# Fitting an antibody to an XRE family regulator

A lone tryptophan sits on a strand of our target, an XRE family transcriptional regulator from Methanomicrobiales. The site around it includes basic side chains, a charged helix, loops and the C-terminal tail.

Target sequence: MPRKNKAIVRRLMKKGFDARMSKHIKLVFMYNGCDTGIRTWVSHGTKEISDRLLSRMAEQLNLSRQQFLDLIDCRLDEAGLVAVYKEMHLL

Starting antibody Fv: VH: EVKLQESGPGLVAPSQSLSITCTVSGFSPEDRSVNWVRQPPGKGLEWLGMIEGEGDISYNSALKSRLSISKDNSKSQVFLKMNSLQTDDTARYYCARPLGGGGTGQLVYWGQGTSVTVSS VL: DIELTQSPASLAVSLGQRATISCRASKSVKSGSINRMFWYQQKPGQPPKLLIYLASNRFSGVPDRFWGSGSGTDFTLNIHPVEEEDAATYYCQHGYDSTVTFGAGTKLEIK

Co-folded model of the target and the binder:
Amino acid sequence: MPRKNKAIVRRLMKKGFDARMSKHIKLVFMYNGCDTGIRTWVSHGTKEISDRLLSRMAEQLNLSRQQFLDLIDCRLDEAGLVAVYKEMHLL
Amino acid sequence: EVKLQESGPGLVAPSQSLSITCTVSGFSPEDRSVNWVRQPPGKGLEWLGMIEGEGDISYNSALKSRLSISKDNSKSQVFLKMNSLQTDDTARYYCARPLGGGGTGQLVYWGQGTSVTVSS
Amino acid sequence: DIELTQSPASLAVSLGQRATISCRASKSVKSGSINRMFWYQQKPGQPPKLLIYLASNRFSGVPDRFWGSGSGTDFTLNIHPVEEEDAATYYCQHGYDSTVTFGAGTKLEIK
Repeated sequence: MPRKNKAIVRRLMKKGFDARMSKHIKLVFMYNGCDTGIRTWVSHGTKEISDRLLSRMAEQLNLSRQQFLDLIDCRLDEAGLVAVYKEMHLL
Repeated sequence: EVKLQESGPGLVAPSQSLSITCTVSGFSPEDRSVNWVRQPPGKGLEWLGMIEGEGDISYNSALKSRLSISKDNSKSQVFLKMNSLQTDDTARYYCARPLGGGGTGQLVYWGQGTSVTVSS
Repeated sequence: DIELTQSPASLAVSLGQRATISCRASKSVKSGSINRMFWYQQKPGQPPKLLIYLASNRFSGVPDRFWGSGSGTDFTLNIHPVEEEDAATYYCQHGYDSTVTFGAGTKLEIK
């Protein structure tokens, strides 16, 4: 079932992502005040995020599709995300 | 398996332009930044610039006027162009990718590099 | 731009001893509580290999005889005990605010 762009953006912002508005909506993961470089982006004009775009966002964030779904569906919180990224040597 | 491979002209005359292609596999340049780094023989590493997944470009400020970075996501290729070559542009040119995300840190994946000699 | 000054330019160390390599930044590379400083090893004919990320974390597969420390502007890479395969050139690198600078490198030789 497709998900709304605005809901995904807001949920990511609650999980430590900073939204930067430009040609795209860029979502950058912030950790201890640091721009980590871990980021994804969506177009301003997209109302719903397709399954293809969900998979691309997951890839951009170094997550499996299921991990990304858990993140935006609030089964994975910010502390859990930090733990995943530390295991990957990204943090 | 993530791979990067540089392809360039080898020998270039002074004042001419350099064009190098980085062909990538195991990821899309739409999803990761690609960085350009060079190393003159017997000398240190010099970052030249990068292109991010969403298309934003950053350049080494000292070289910015001579550099152009672009890409073709559909061909999995990233391009470096450098104008007005001089002999001190002789170096091994690398493309490199960070471990994750975009940006400039944690350059884990490197190509083998391509040697460029600028000589008359 | 942030300049990185590595010292010494070259270093000769006996097997089993400690090598200490310094990197000083012209401005702090600390963002929030994170130091965006990285260390690489490069052997002749090879691209650089990442050793240390975010000042003090060893990358995957890096032996614990390599360790990094420091904060803000002053950073060190330590190798103890030094082994024969550690003969290489070592580079510090910062990646802050969308730019990258490498230090000039430190060549480590085994006596």

HC and LC mark heavy- and light-chain residues, and unprefixed residues are the target's. Numbering is sequential along each chain. All structures and binding effects here come from computation, not measurement.

## 1. LC L54F/S60Y

Problem: In CDR-L2, LC L54 rests against L91 and LC S60 grazes H89. Might we expect LC L54F/S60Y to bind more poorly?

Solution: No, it should bind better, and it becomes the working design. LC F54 keeps the L91 contact, LC Y60 packs against H89, and the HC L99 backbone gains a hydrogen bond to N62. Fuller coverage of the tail may help, though we cannot credit either mutation alone.

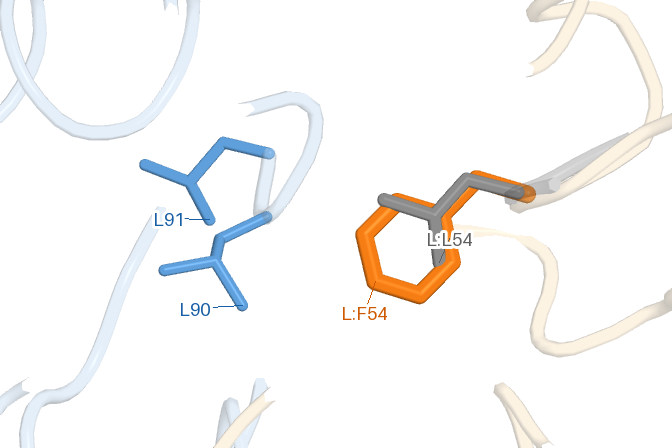
LC L54F beside L90 and L91, with the old side chain gray, the new one orange and target residues blue. Dashes in these pictures mark polar contacts in a single prediction; the description keeps to bonds found in a majority of the models.

## 2. HC Q106A

Problem: HC Q106, in CDR-H3, hydrogen-bonds to the H89 backbone. Would you estimate that alanine strengthens, weakens or preserves binding?

Solution: Weakens, by this estimate, so glutamine stays. Alanine makes no lasting target contact, and the missing hydrogen bond is the likely cost.

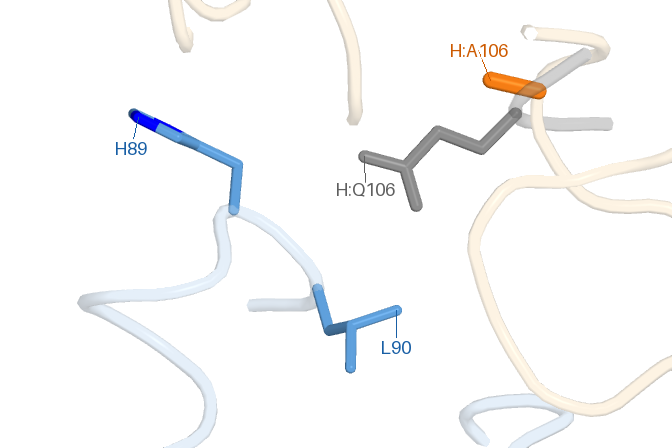
HC Q106A beside H89 and L90.

## 3. HC D31W

Problem: HC D31, in CDR-H1, lies against helix residues R56, E59 and Q60, with a salt bridge to R56 and a hydrogen bond to Q60. What do you expect from tryptophan?

Solution: Binding is likely much impaired relative to the working design. Tryptophan touches the same residues but makes neither polar bond. Packing of HC E30 on R56 and LC I34 on N32 also goes, as does the HC L99 bond to N62. Bulk apparently cannot replace charge pairing.

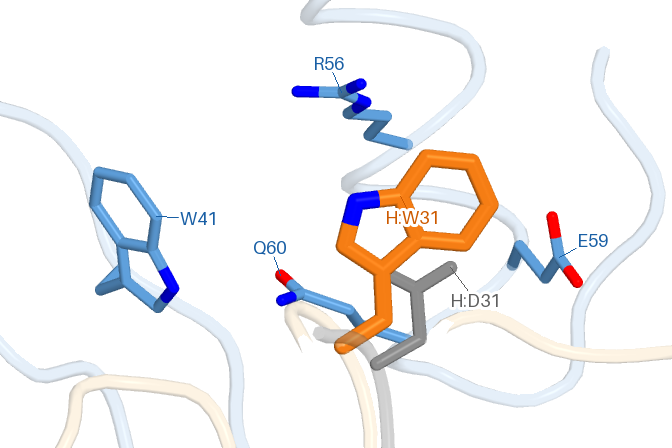
HC D31W among W41, R56, E59 and Q60.

## 4. HC R32Y

Problem: Neighboring HC R32 forms a salt bridge with E59 and bonds to its backbone. Might tyrosine bind more poorly?

Solution: No, predicted binding is similar, and we keep arginine. Tyrosine leans on E59 and hydrogen-bonds to E59 and N62, plausibly offsetting the lost salt bridge.

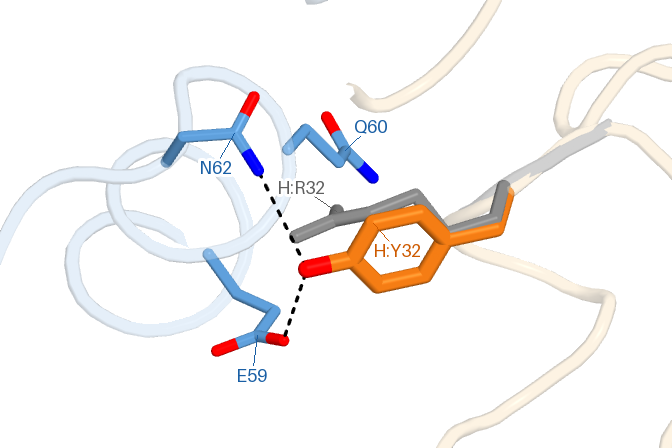
HC R32Y near E59, Q60 and N62.

## 5. LC I34W

Problem: LC I34, in CDR-L1, nestles against Y31, N32 and C34. What is your best estimate for tryptophan?

Solution: Binding weakens, by this estimate. The ring reaches T36 and L91 but leaves N32, while LC Y53 loses its hold on L91. The larger side chain may be crowding out a useful neighbor.

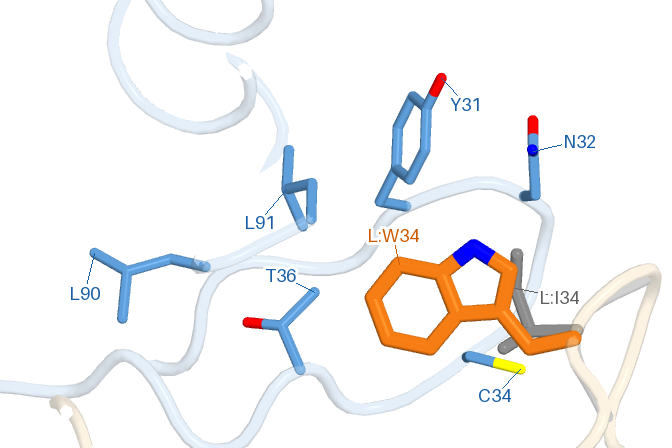
LC I34W among Y31, N32, C34, T36 and L91.

## 6. LC Y53L/F54Y

Problem: Framework residue LC Y53 contacts H89 and L91 and bonds to the L91 backbone. LC F54 also touches L91. How should LC Y53L/F54Y compare with the working design?

Solution: Binding is likely to be severely impaired. The mutant cannot be placed reliably on the target, so contacts offer no explanation. Losing the ring and hydroxyl of LC Y53 is a possible cause, but the mutations are not separated.

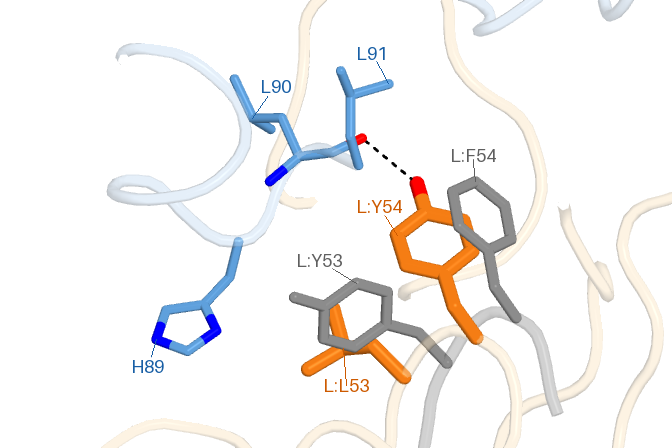
LC Y53L/F54Y with H89, L90 and L91.

## 7. HC E54D

Problem: HC E54, in CDR-H2, lies against K26 and W41 and pairs with the K26 charge. Might the shorter aspartate bind more poorly?

Solution: No, better binding is predicted, and we carry it forward. The salt bridge and W41 contact survive, although HC L99 loses its N62 bond. A shorter acid may sacrifice less flexibility on binding, but the contacts alone do not explain the gain.

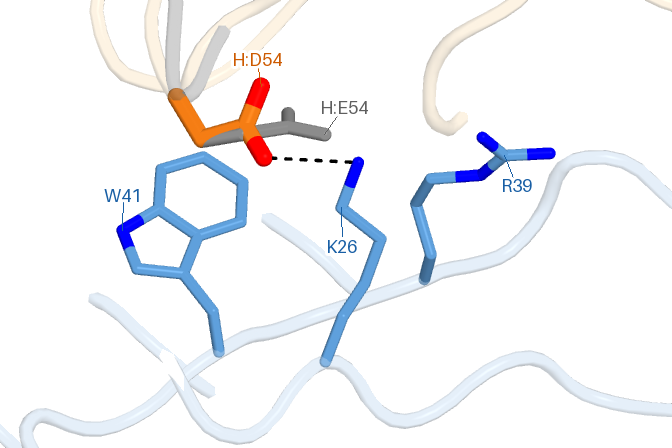
HC E54D near K26, R39 and W41.

## 8. HC D31F/D54E

Problem: HC D31 bonds to R56 and Q60, while HC D54 engages K26 and W41. Would you estimate that HC D31F/D54E strengthens, weakens or preserves binding?

Solution: Weakens greatly, by this estimate. Phenylalanine meets the helix without those bonds, and glutamate only brushes R39 and W41. HC E30 and HC R32 lose their salt bridges too, despite new hydrogen bonds elsewhere. Both mutations probably contribute, since one echoes mutant 3 and the other reverses mutant 7.

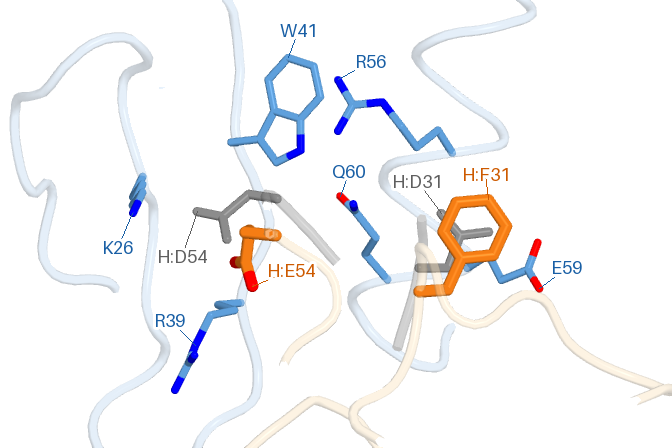
HC D31F/D54E with K26, R39, W41, R56, E59 and Q60.

## 9. HC G53N/LC S31L

Problem: HC G53, in CDR-H2, scarcely reaches W41, and LC S31, in CDR-L1, sits against C34. What do you expect from asparagine and leucine, respectively?

Solution: Binding is likely impaired. HC N53 bonds to the R39 backbone, but LC L31 only skims N32, G33 and C34, and HC D31 loses its Q60 bond. Either mutation could be responsible.

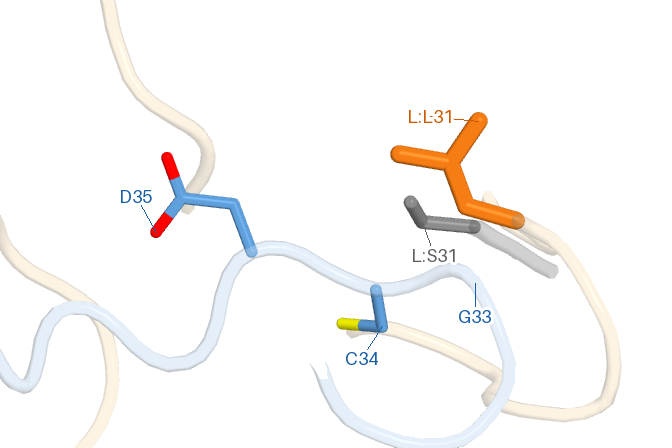
LC S31L beside G33, C34 and D35.

## 10. HC G53D

Problem: Now change only HC G53, with its faint W41 contact. Might aspartate bind more poorly?

Solution: Yes, poorer binding is expected. Aspartate hardly engages R39 or Q60, and HC D31 loses its bonds to R56 and Q60. Both mutants replacing this glycine disturb HC D31, suggesting little room for a side chain.

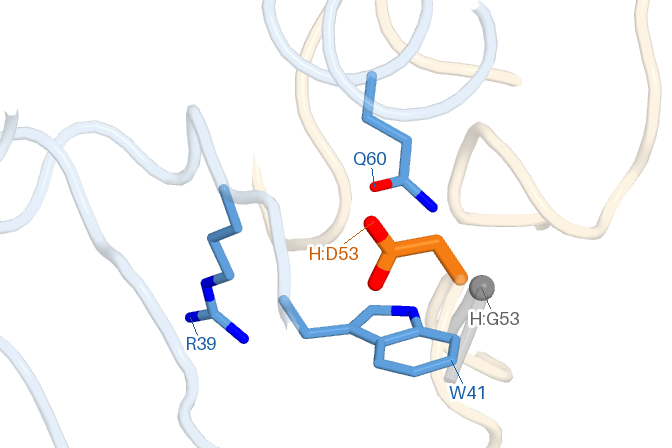
HC G53D near R39, W41 and Q60.

## 11. HC Q106H/LC F59Y

Problem: HC Q106 bonds to the H89 backbone, and LC F59, in CDR-L2, packs against H89. What is your estimate for histidine and tyrosine, respectively?

Solution: Binding is preserved, by this estimate, and we adopt neither. Both interactions persist, presumably because the replacements still offer a hydrogen-bonding group and a ring.

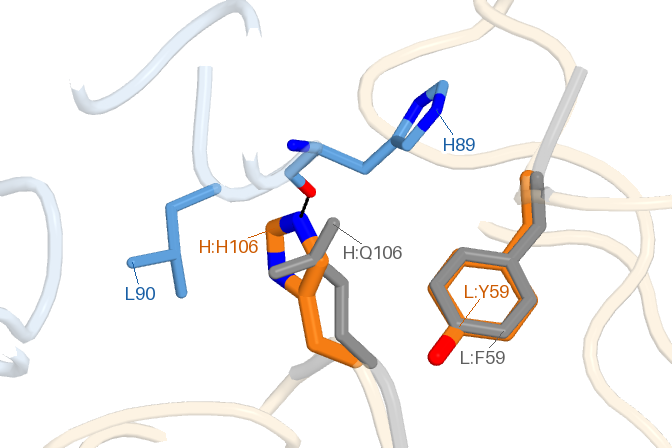
HC Q106H/LC F59Y beside H89 and L90.

## 12. LC F59L

Problem: What should happen if leucine replaces the LC F59 ring that rests on H89?

Solution: Binding is likely comparable, and phenylalanine stays. Leucine nearly loses touch with H89, but the LC R58 and LC Y60 backbones gain bonds to it, and LC S33 adds one to N32. These may compensate.

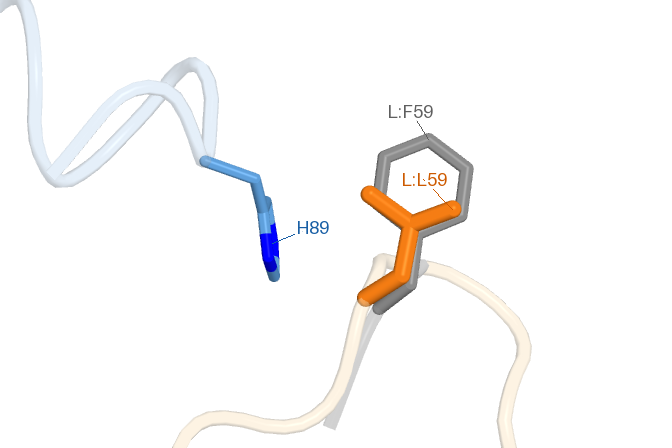
LC F59L beside H89.

## 13. LC F54W

Problem: LC F54 lies against L91. Might tryptophan bind more poorly?

Solution: No, predicted binding is similar, and the working design stands. The larger ring keeps L91 and adds Y31, so it seems to fit without bringing a clear benefit.

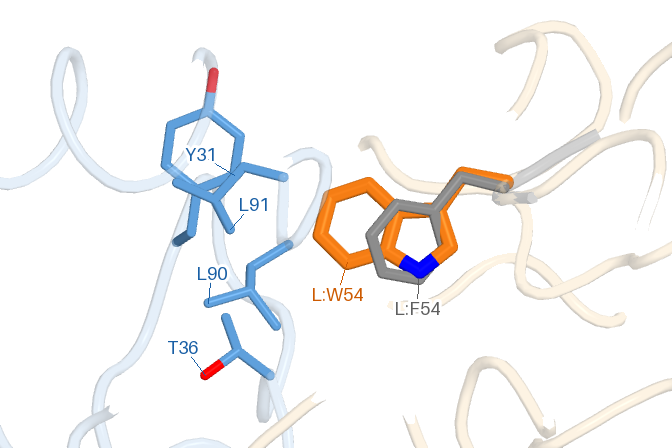
LC F54W among Y31, T36, L90 and L91.

## 14. LC S33D

Problem: LC S33, in CDR-L1, bonds backbone to backbone with N32. Would you estimate that aspartate strengthens, weakens or preserves binding?

Solution: Preserves it, by this estimate, and serine stays. Aspartate adds packing against N32 and keeps the bond, which needs no particular side chain and may explain the tolerance.

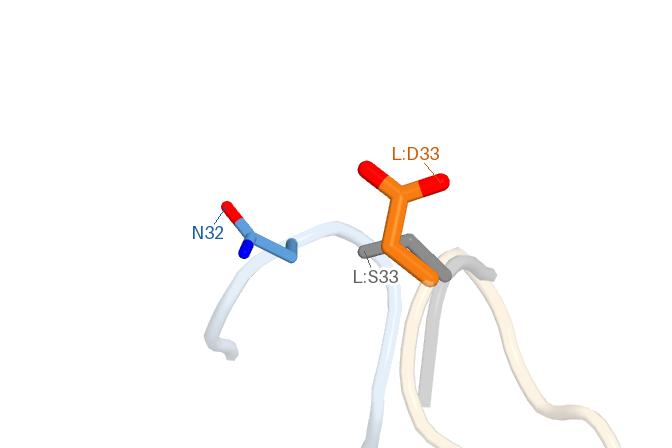
LC S33D beside N32.

## 15. HC S28D/LC Y53H

Problem: HC S28, in CDR-H1, grazes R56, while LC Y53 packs against and bonds to both H89 and L91. What do you expect from HC S28D/LC Y53H?

Solution: Binding is likely impaired. HC D28 gains a salt bridge to R56, and contacts appear at W41 and G33. However, LC H53 holds only H89, which LC F59 now releases. The losses at the tail may outweigh the gains, though neither mutation is tested alone.

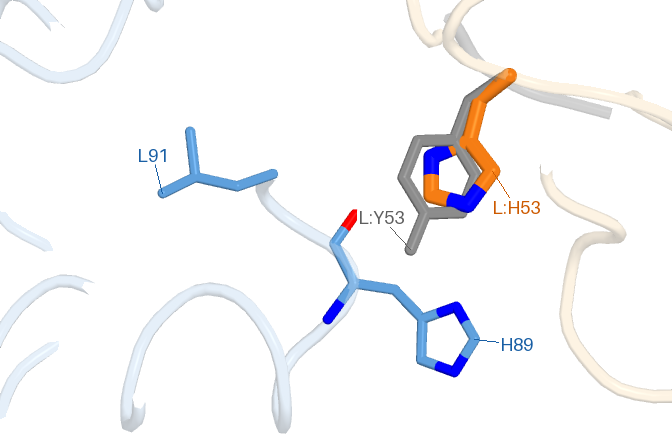
LC Y53H beside H89 and L91.

## 16. HC G101A

Problem: HC G101, in CDR-H3, bonds through its backbone to N62. Might alanine bind more poorly?

Solution: No, better binding is expected, and we keep it. Alanine packs against R39 and W41, and its backbone now bonds to that of G37. HC R32, HC L99 and LC S33 gain hydrogen bonds, while HC L99 leaves H89 and LC F54 leaves L91. The methyl group may fill a small gap and steady this glycine-rich loop.

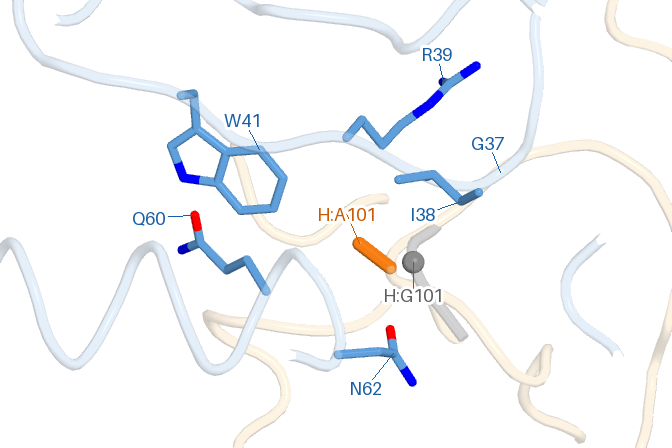
HC G101A among G37, R39, W41 and N62.

## What the target wants

The best design carries HC E54D/G101A and LC L54F/S60Y, and is predicted to bind far better than the start.

Final sequences: VH: EVKLQESGPGLVAPSQSLSITCTVSGFSPEDRSVNWVRQPPGKGLEWLGMIEGDGDISYNSALKSRLSISKDNSKSQVFLKMNSLQTDDTARYYCARPLGAGGTGQLVYWGQGTSVTVSS VL: DIELTQSPASLAVSLGQRATISCRASKSVKSGSINRMFWYQQKPGQPPKLLIYFASNRFYGVPDRFWGSGSGTDFTLNIHPVEEEDAATYYCQHGYDSTVTFGAGTKLEIK

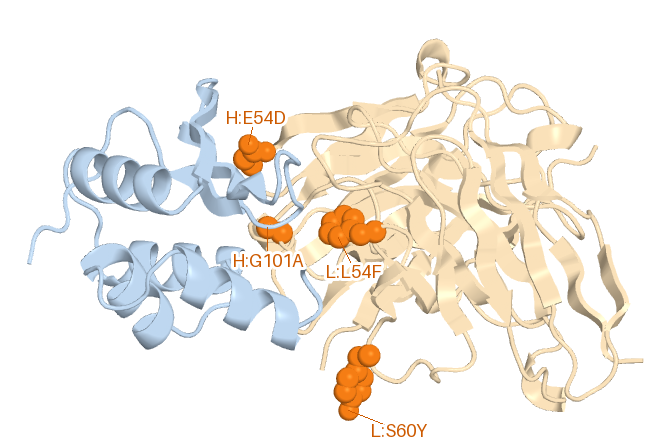
The final complex, with the target pale blue, the binder pale orange and changed side chains as orange spheres.

The predictions favor acids facing the basic residues: aspartate at HC 31 for R56 and nearby Q60, and aspartate at HC 54 for K26, supported by HC E30, HC E52 and HC D56. Near W41 they favor small residues, with alanine at HC 101 and glycine at HC 53.

At the tail, they favor a hydrogen-bonding side chain at HC 106 and, on evidence from paired mutations, tyrosine at LC 53 and an aromatic pair at LC 54 and LC 60. HC 32, LC 33 and LC 59 tolerate the alternatives tried.

They discourage aromatics at HC 31, tryptophan in place of LC I34, and new contacts that come at the expense of the bonds made by HC D31 or LC Y53.